User: The target is the Activator of Hsp90 ATPase homologue 1/2-like C-terminal domain-containing protein from Hyphomonas.

Target sequence: MPATKTYEASRIVFAPEDTIYGVMTDIDRLSLWLLPDGEDVRIDKFDLRPGGRFRVAFTPADDCPVQAINGRFIDIVSDQQIVQVVELESALQGFTGTMRIIWCLEDVPEGTCLRLAAQDMPPGLDAEWLTRQFEVTLDRLALLVERLPSASIIYSEAGARPC

Starting minibinder: PPVRDRDGRVLTPEERRRLAEQLLRGARYAARRAAEGRLGLGSLIAQLYAKETMAIAEADGDEERRRRVQRIIDEAFA

Here is the predicted structure of the unmutated complex.
Amino acid sequence: MPATKTYEASRIVFAPEDTIYGVMTDIDRLSLWLLPDGEDVRIDKFDLRPGGRFRVAFTPADDCPVQAINGRFIDIVSDQQIVQVVELESALQGFTGTMRIIWCLEDVPEGTCLRLAAQDMPPGLDAEWLTRQFEVTLDRLALLVERLPSASIIYSEAGARPC
Amino acid sequence: PPVRDRDGRVLTPEERRRLAEQLLRGARYAARRAAEGRLGLGSLIAQLYAKETMAIAEADGDEERRRRVQRIIDEAFA
């Protein structure tokens, strides 16, 4: 097979991997960084294990069609990697497709290198716009995580900031 | 080419008109949430509302709806 086109965003987060992963997998915090907050977003499933299902539904108004992000966790390496296959539930036939979403965390001297990638994008979607939204999402996650007490330990131990 | 719902059923002209107005409202909502910087993976949903509205407008030859949804795309997703 030819190489898969990958659309990716990444950033350094000043926190340990386990702190970041813990926030990423906390269903109660998803609306703070990943999803819109409010009553118009509903998490129907979030079974964080290989083969587990997840579903996030969007109901923007009473008479709007419900659309959803649906799929399965494919591979999970605690504190290091989450791989998902994602499908969009749409109102019309022909606008669905699947893609892979890959989260990677890797220790670096400054903290953690956090990557978010999409592969196998359906051709009708705007991948560059999605990538820009990935960057915003990673920035929001970093802000949330870097305010935790365990984040400051990384700076001291790694020498990322003077103590 | 006939417009079909997710189950493959061909939509009548009235069903297409009603669905297109609903999808247009969804597209406006999603564009507002995108402007707030709060979509992440939800940005895929935003694109779907707009693209589905456009698909119906094109199938029906509805130039007014086509222009309305194109404006949403230009302002929010460009």
């Amino acid at each position: 097979m030819p190489a898969t086109k990958t659309y990716e965003a990444s950033r350094i987060v000043f926190a340990p991997e386990d702190t970041i992963y813990g926030v990423m997998t906390d269903i109660d915090r998803l609306s703070l960084w990943l999803l819109p907050d409010g009553e118009d977003v509903r998490i129907d499933k979030f079974d964080l294990r290989p083969g587990g299902r997840f579903r996030v539904a969007f109901t923007p108004a009473d008479d709007c069609p419900v659309q959803a992000i649906n799929g399965r966790f494919i591979d999970i390496v605690s504190d290091q990697q989450i791989v998902q296959v994602v499908e969009l539930e749409s109102a019309l036939q022909g606008f669905t497709g699947t893609m892979r979403i890959i989260w990677c965390l890797e220790d670096v001297p400054e903290g953690t290198c956090l990557r978010l990638a999409a592969q196998d994008m359906p051709p009708g979607l705007d991948a560059e716009w999605l990538t820009r939204q990935f960057e915003v999402t990673l920035d929001r996650l970093a802000l949330l995580v870097e305010r935790l007490p365990s984040a400051s330990i990384i700076y001291s131990e790694a020498g990322a900031r003077p103590c | 080419p006939p417009v079909r719902d997710r189950d493959g059923r061909v939509l009548t002209p009235e069903e297409r008109r009603r669905l297109a107005e609903q999808l247009l409202r969804g597209a406006r909502y999603a564009a507002r949430r995108a402007a707030e910087g709060r979509l992440g993976l939800g940005s895929l949903i935003a694109q779907l509302y707009a693209k589905e509205t456009m698909a119906i407008a094109e199938a029906d030859g509805d130039e007014e709806r086509r222009r309305r949804v194109q404006r949403i795309i230009d302002e929010a997703f460009a």

Reply: However plausible they look, the structures and binding effects here are all computed predictions, not measurements.

User: What's the binding outcome of changing the binder's Q to R at position 22, I to T at 45 and L to F at 48?

Reply: A large predicted reduction. Originally, Q22 hydrogen-bonds to the backbone of target D63, while I45 and L48 cover a largely nonpolar patch including target F58, I69 and F95. The variant cannot be placed reliably, and the substitutions' effects are not separated.

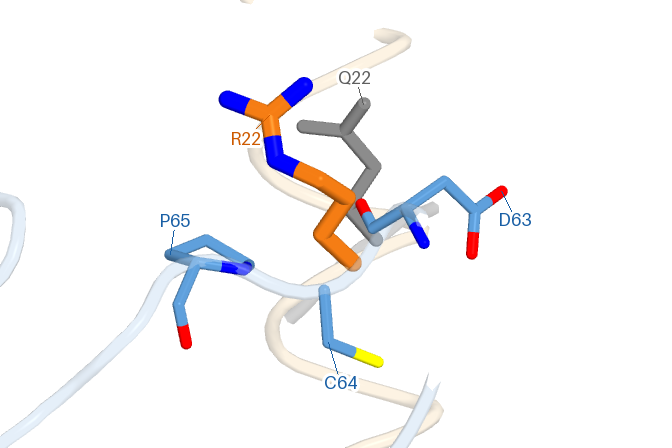
Q to R at position 22, overlaid on the earlier pose near target D63, C64 and P65, with the old side chain gray, the new orange and target residues blue. In every panel, a dashed line is a polar contact in that particular model; the text counts only contacts that most of the models share.

User: What happens to affinity with L to E at position 19?

Reply: Predicted affinity falls sharply. L19, in the first helix, only grazes target P65, A91 and L92. Charge may be unwelcome beside these nonpolar residues, but no dependable pose emerges to show why.

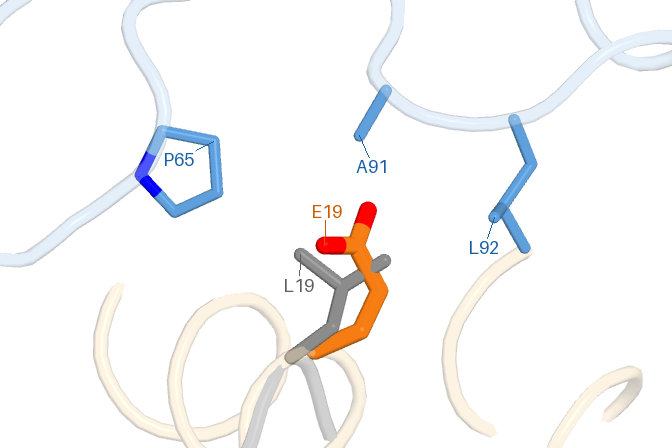
L to E at position 19, overlaid near target P65, A91 and L92.

User: Which way does affinity move with V to E at position 3, R to D at 25 and I to L at 45?

Reply: Steeply downward, in the prediction. V3 originally rests on target L92, and R25 forms a salt bridge with target D63, which D25 might repel. Reshaping I45 could also matter; the new pose is uncertain.

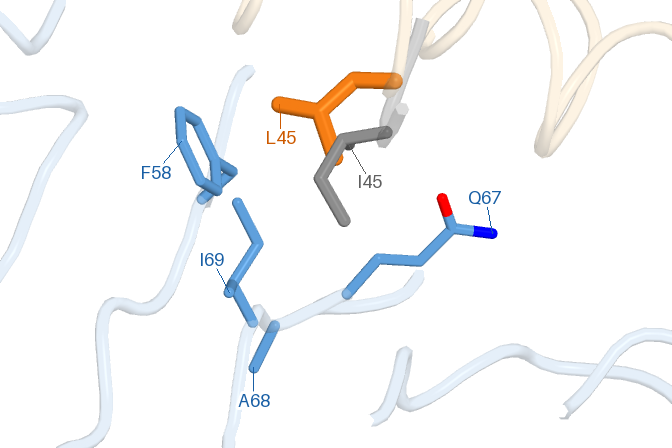
I to L at position 45, overlaid near target F58, Q67 and I69.

User: Does E to R at position 52 reduce affinity?

Reply: Yes, predicted affinity drops greatly. E52, in the second helix, hydrogen-bonds to target Q67, S90 and the backbone of A91 and L92. Arginine yields no reliable pose, perhaps because it is longer and cannot accept those hydrogen bonds.

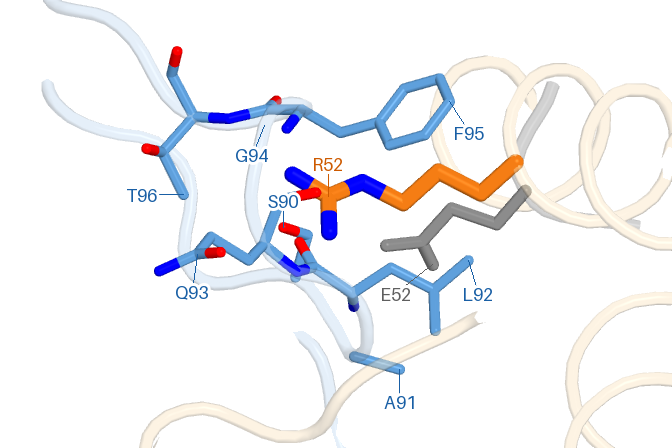
E to R at position 52, overlaid near target S90, A91, L92 and F95.

User: Is I to T at position 45, alone, deleterious?

Reply: Yes, it is predicted to be severely so. I45 lies against target F58, Q67 and I69, which the smaller, polar threonine probably covers poorly. No convincing pose results.

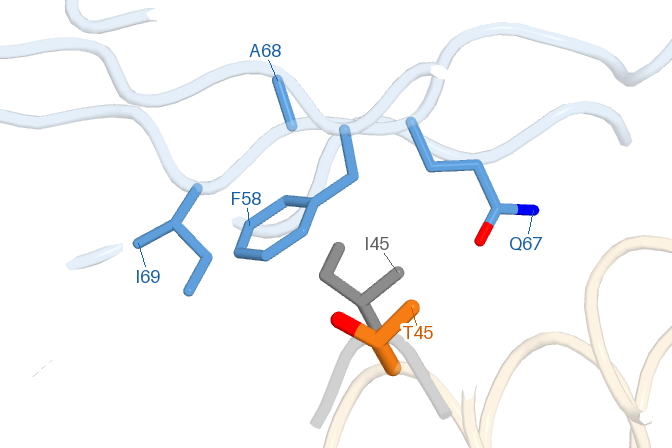
I to T at position 45, overlaid near target F58, Q67 and I69.

User: What's the outcome of G to S at position 26?

Reply: A reduction in predicted binding. G26 skims target P60 and C64. Serine adds a hydrogen bond to target Q67, but binder Q22, L23 and Y29 lose packing on target D63, P65 and D40, suggesting that it unsettles the first helix. The starting design remains the incumbent.

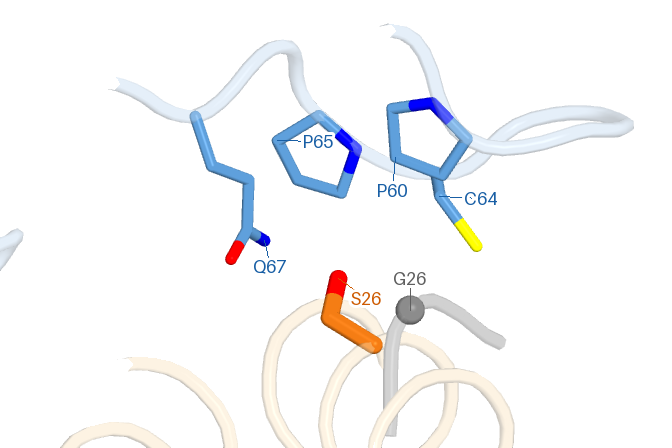
G to S at position 26, with target P60, C64, P65 and Q67.

User: What happens to affinity with L to F at position 44?

Reply: Predicted affinity rises. Phenylalanine keeps leucine's contacts with target L88, M99 and L130 and also reaches L125 and F134, probably filling this hydrophobic pocket more fully. This design becomes the incumbent.

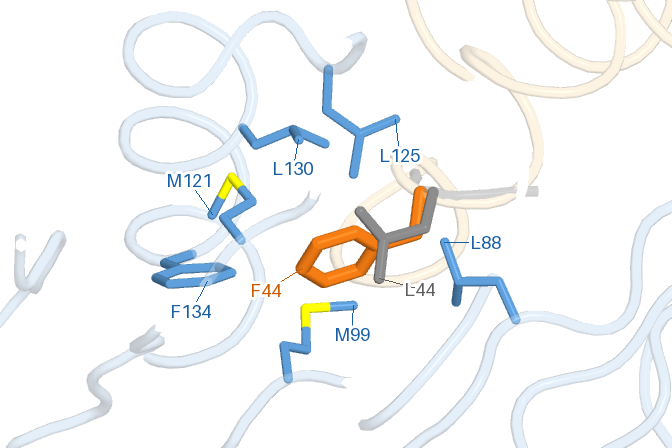
L to F at position 44, with target L88, M99, L125, L130 and F134.

User: Which direction does affinity take with G to A at position 26, G to L at 42 and A to E at 78?

Reply: Upward, as modelled. Where the glycines made little contact, A26 now meets target P60 and C64, and L42 meets target P36 and F58. Position 78 loses its backbone hydrogen bond to target R132. Added nonpolar packing plausibly helps, though no single substitution can be credited. All three carry forward.

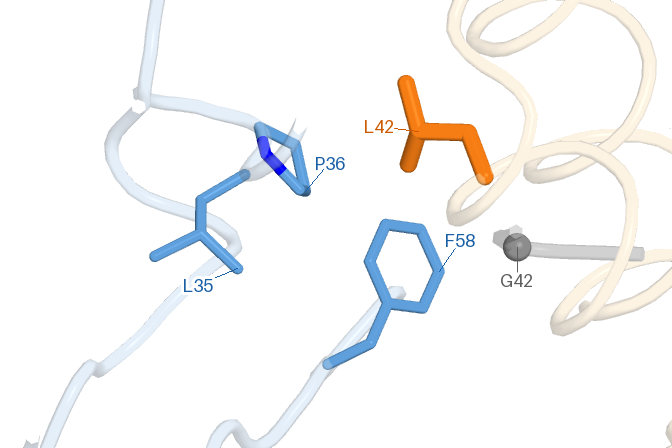
G to L at position 42, with target L35, P36 and F58.

User: Do L to V at position 48, E to K at 52 and E to Q at 78 reduce affinity?

Reply: Yes, computed affinity decreases greatly. The binder shifts: position 48 trades target Q67 and L88 for P122, and position 52 bonds to the backbone of target F95 instead of A91 and L92. Position 78 stays unengaged. As with arginine, a positive charge at 52 may fit badly.

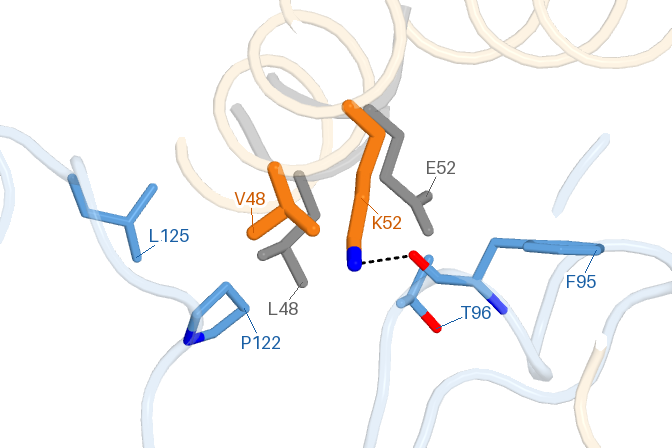
E to K at position 52 and L to V at 48, with the old binder overlaid on the new pose near target F95, T96, P122 and L125.

User: Is Q to E at position 47 deleterious?

Reply: Yes, strongly, in the prediction. Q47 lies against target W129, whereas E47 meets target L125 and the D126 backbone. Binder A26 and Y29 also lose packing, so accommodating glutamate in this setting may disturb the first helix.

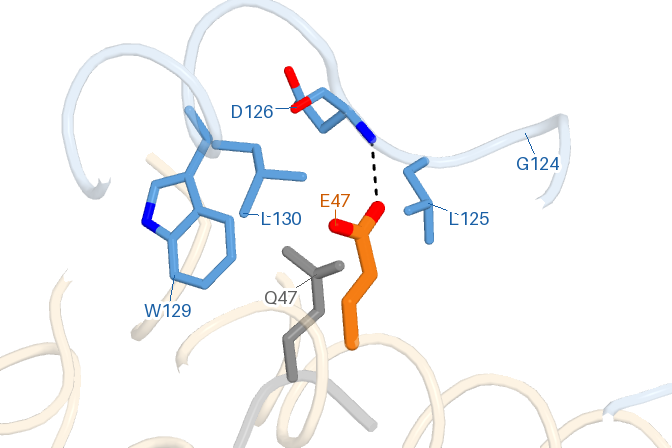
Q to E at position 47, with target L125, D126 and W129.

User: What's the binding outcome of R to D at position 33?

Reply: A large predicted reduction. R33 forms a salt bridge with target D40, while D33 merely brushes target P36. A short, negative side chain probably suits this acidic loop poorly.

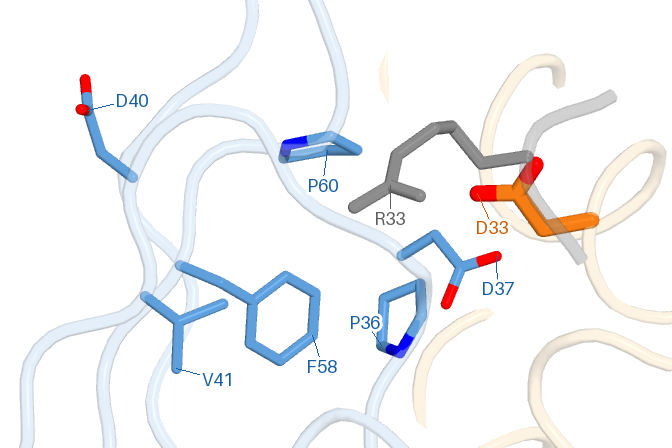
R to D at position 33, with target P36, D37 and D40.

User: What happens with R to N at position 25, A to P at 30 and R to G at 33?

Reply: Expected affinity falls steeply. The arginines that paired with target D63 and D40 are gone, and proline replaces an alanine resting on target F58. Proline and glycine may also destabilize the helix. No trustworthy pose emerges.

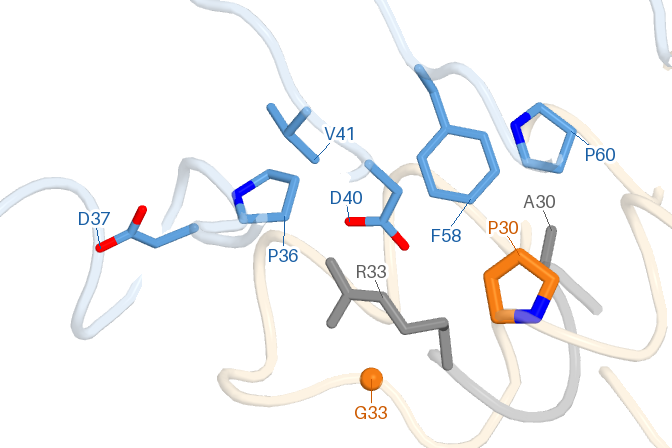
R to G at position 33 and A to P at 30, overlaid near target D37, D40 and F58.

User: Which way does affinity move with Q to E at position 47, K to Q at 51 and E to Q at 52?

Reply: Upward, by prediction. E47 now hydrogen-bonds to target W129 and forms a salt bridge with target R132. Q51 keeps target F95 and adds W129. Q52 retains the backbone bonds to target A91 and L92 and adds a bond to Q67. Since E47 alone fares badly, its effect appears to depend on its neighbors. This design becomes the incumbent.

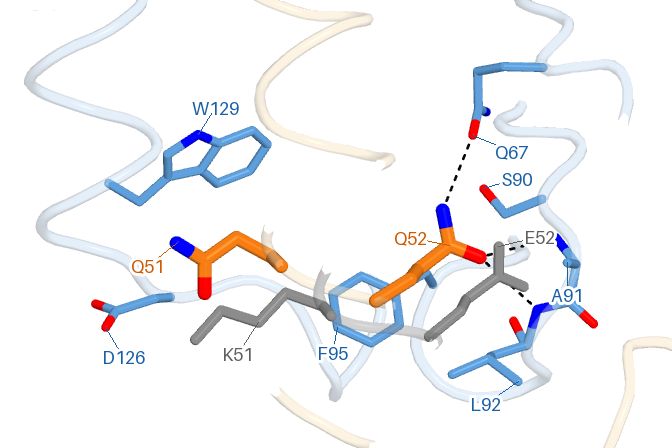
E to Q at position 52 and K to Q at 51, with target Q67, A91, L92, F95 and W129.

User: Do L to I at position 11, L to F at 23 and A to G at 55 reduce affinity?

Reply: Yes, modelled affinity decreases sharply. Position 11 still hardly reaches target L92, F23 keeps target P65 and adds L92, and G55 loses target F95. The missing methyl group or crowding by the new ring could be responsible.

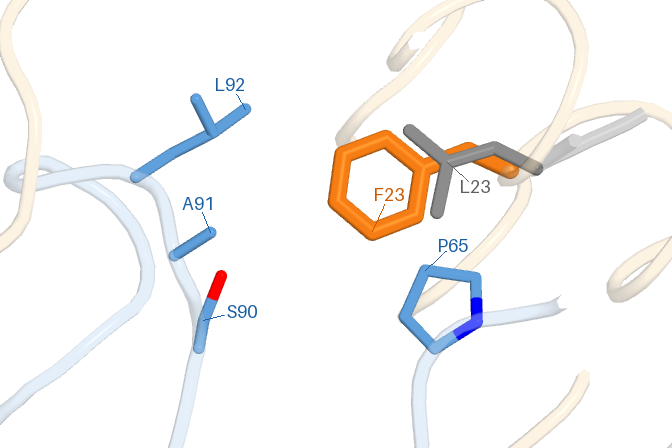
L to F at position 23, with target P65, A91 and L92.

User: Are R to A at position 25, L to W at 48 and F to V at 77 deleterious?

Reply: Yes, the predicted loss is large. Alanine cannot pair with target D63, tryptophan may overfill leucine's space among target Q67, L88 and W129, and valine shortens a side chain touching target Q133. Without a reliable pose, these remain possibilities.

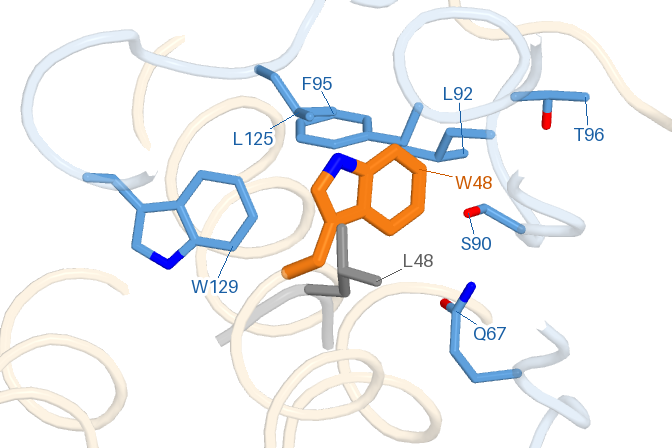
L to W at position 48, overlaid near target Q67, F95 and W129.

User: What's the outcome of R to Q at position 38, L to M at 42 and Q to N at 51?

Reply: A large reduction in expected binding. In the incumbent, R38 makes little contact, L42 sits on target P36 and F58, and Q51 on target F95 and W129. The variant has no settled pose, and these contacts don't explain so large a loss.

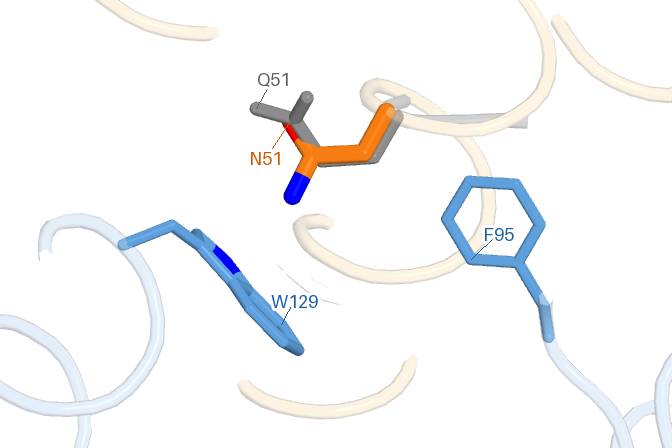
Q to N at position 51, overlaid near target F95 and W129.

User: What happens to affinity with R to L at position 4, R to H at 33 and L to F at 48?

Reply: Predicted affinity falls greatly. L4 preserves the contacts with target Q93, but H33 loses the bonds to target D37 and D40. F48 keeps target L88 while exchanging Q67 and W129 for E89 and F95. The lost salt bridge is a likely contributor.

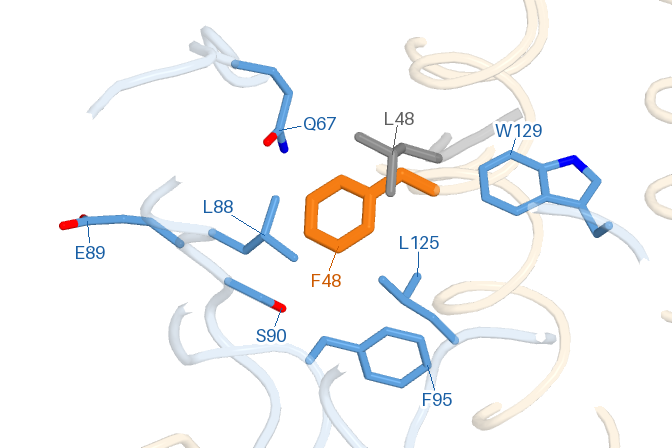
L to F at position 48, with target Q67, L88, E89, F95 and W129.

User: Where does affinity move with L to I at position 11, Y to W at 29 and R to D at 33?

Reply: Far downward, as computed. I11 stays peripheral. W29 gains target P36 but loses tyrosine's hydrogen bond to target D40, and D33 forfeits the bonds to target D37 and D40. D33, already damaging alone, may account for much of this.

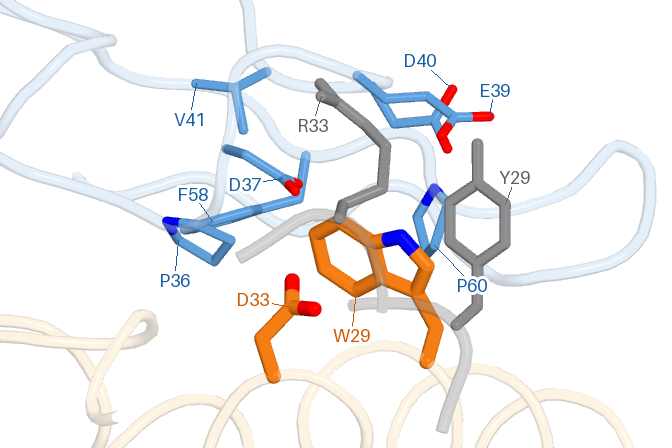
Y to W at position 29 and R to D at 33, with target P36, D37, D40, F58 and P60.

User: Which design is best overall, and what does this target want?

Reply: The incumbent, carrying A26, L42, F44, E47, Q51, Q52 and E78, is predicted to bind far better than the start.

Its sequence: PPVRDRDGRVLTPEERRRLAEQLLRAARYAARRAAEGRLGLLSFIAELYAQQTMAIAEADGDEERRRRVQRIIDEAFE

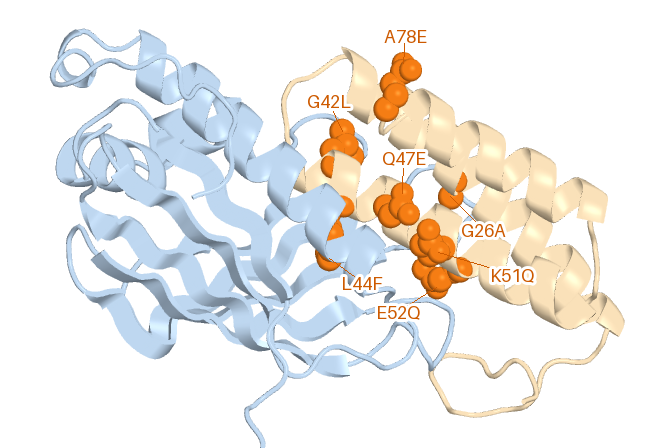
The whole final complex, with the target pale blue, the binder pale orange and side chains differing from the start as orange spheres.

The predictions favor a hydrophobic face on the binder's second helix: aromatic F44 in the pocket by target L88, M99 and L130, supported by aliphatic L42, I45 and L48. They favor a hydrogen-bond acceptor at 52 facing the backbone of target A91 and L92, and E47, Q51 and Q52 as a set. On the first helix, they favor R25 and R33 opposite target D63 and D40, with Y29 and a small, nonpolar A26 between them.

They disfavor acids at 19 and 33, serine at 26, threonine at 45, a positive charge at 52, and E47 alone. Designs replacing R25 or L48 also fare badly, though always alongside other substitutions.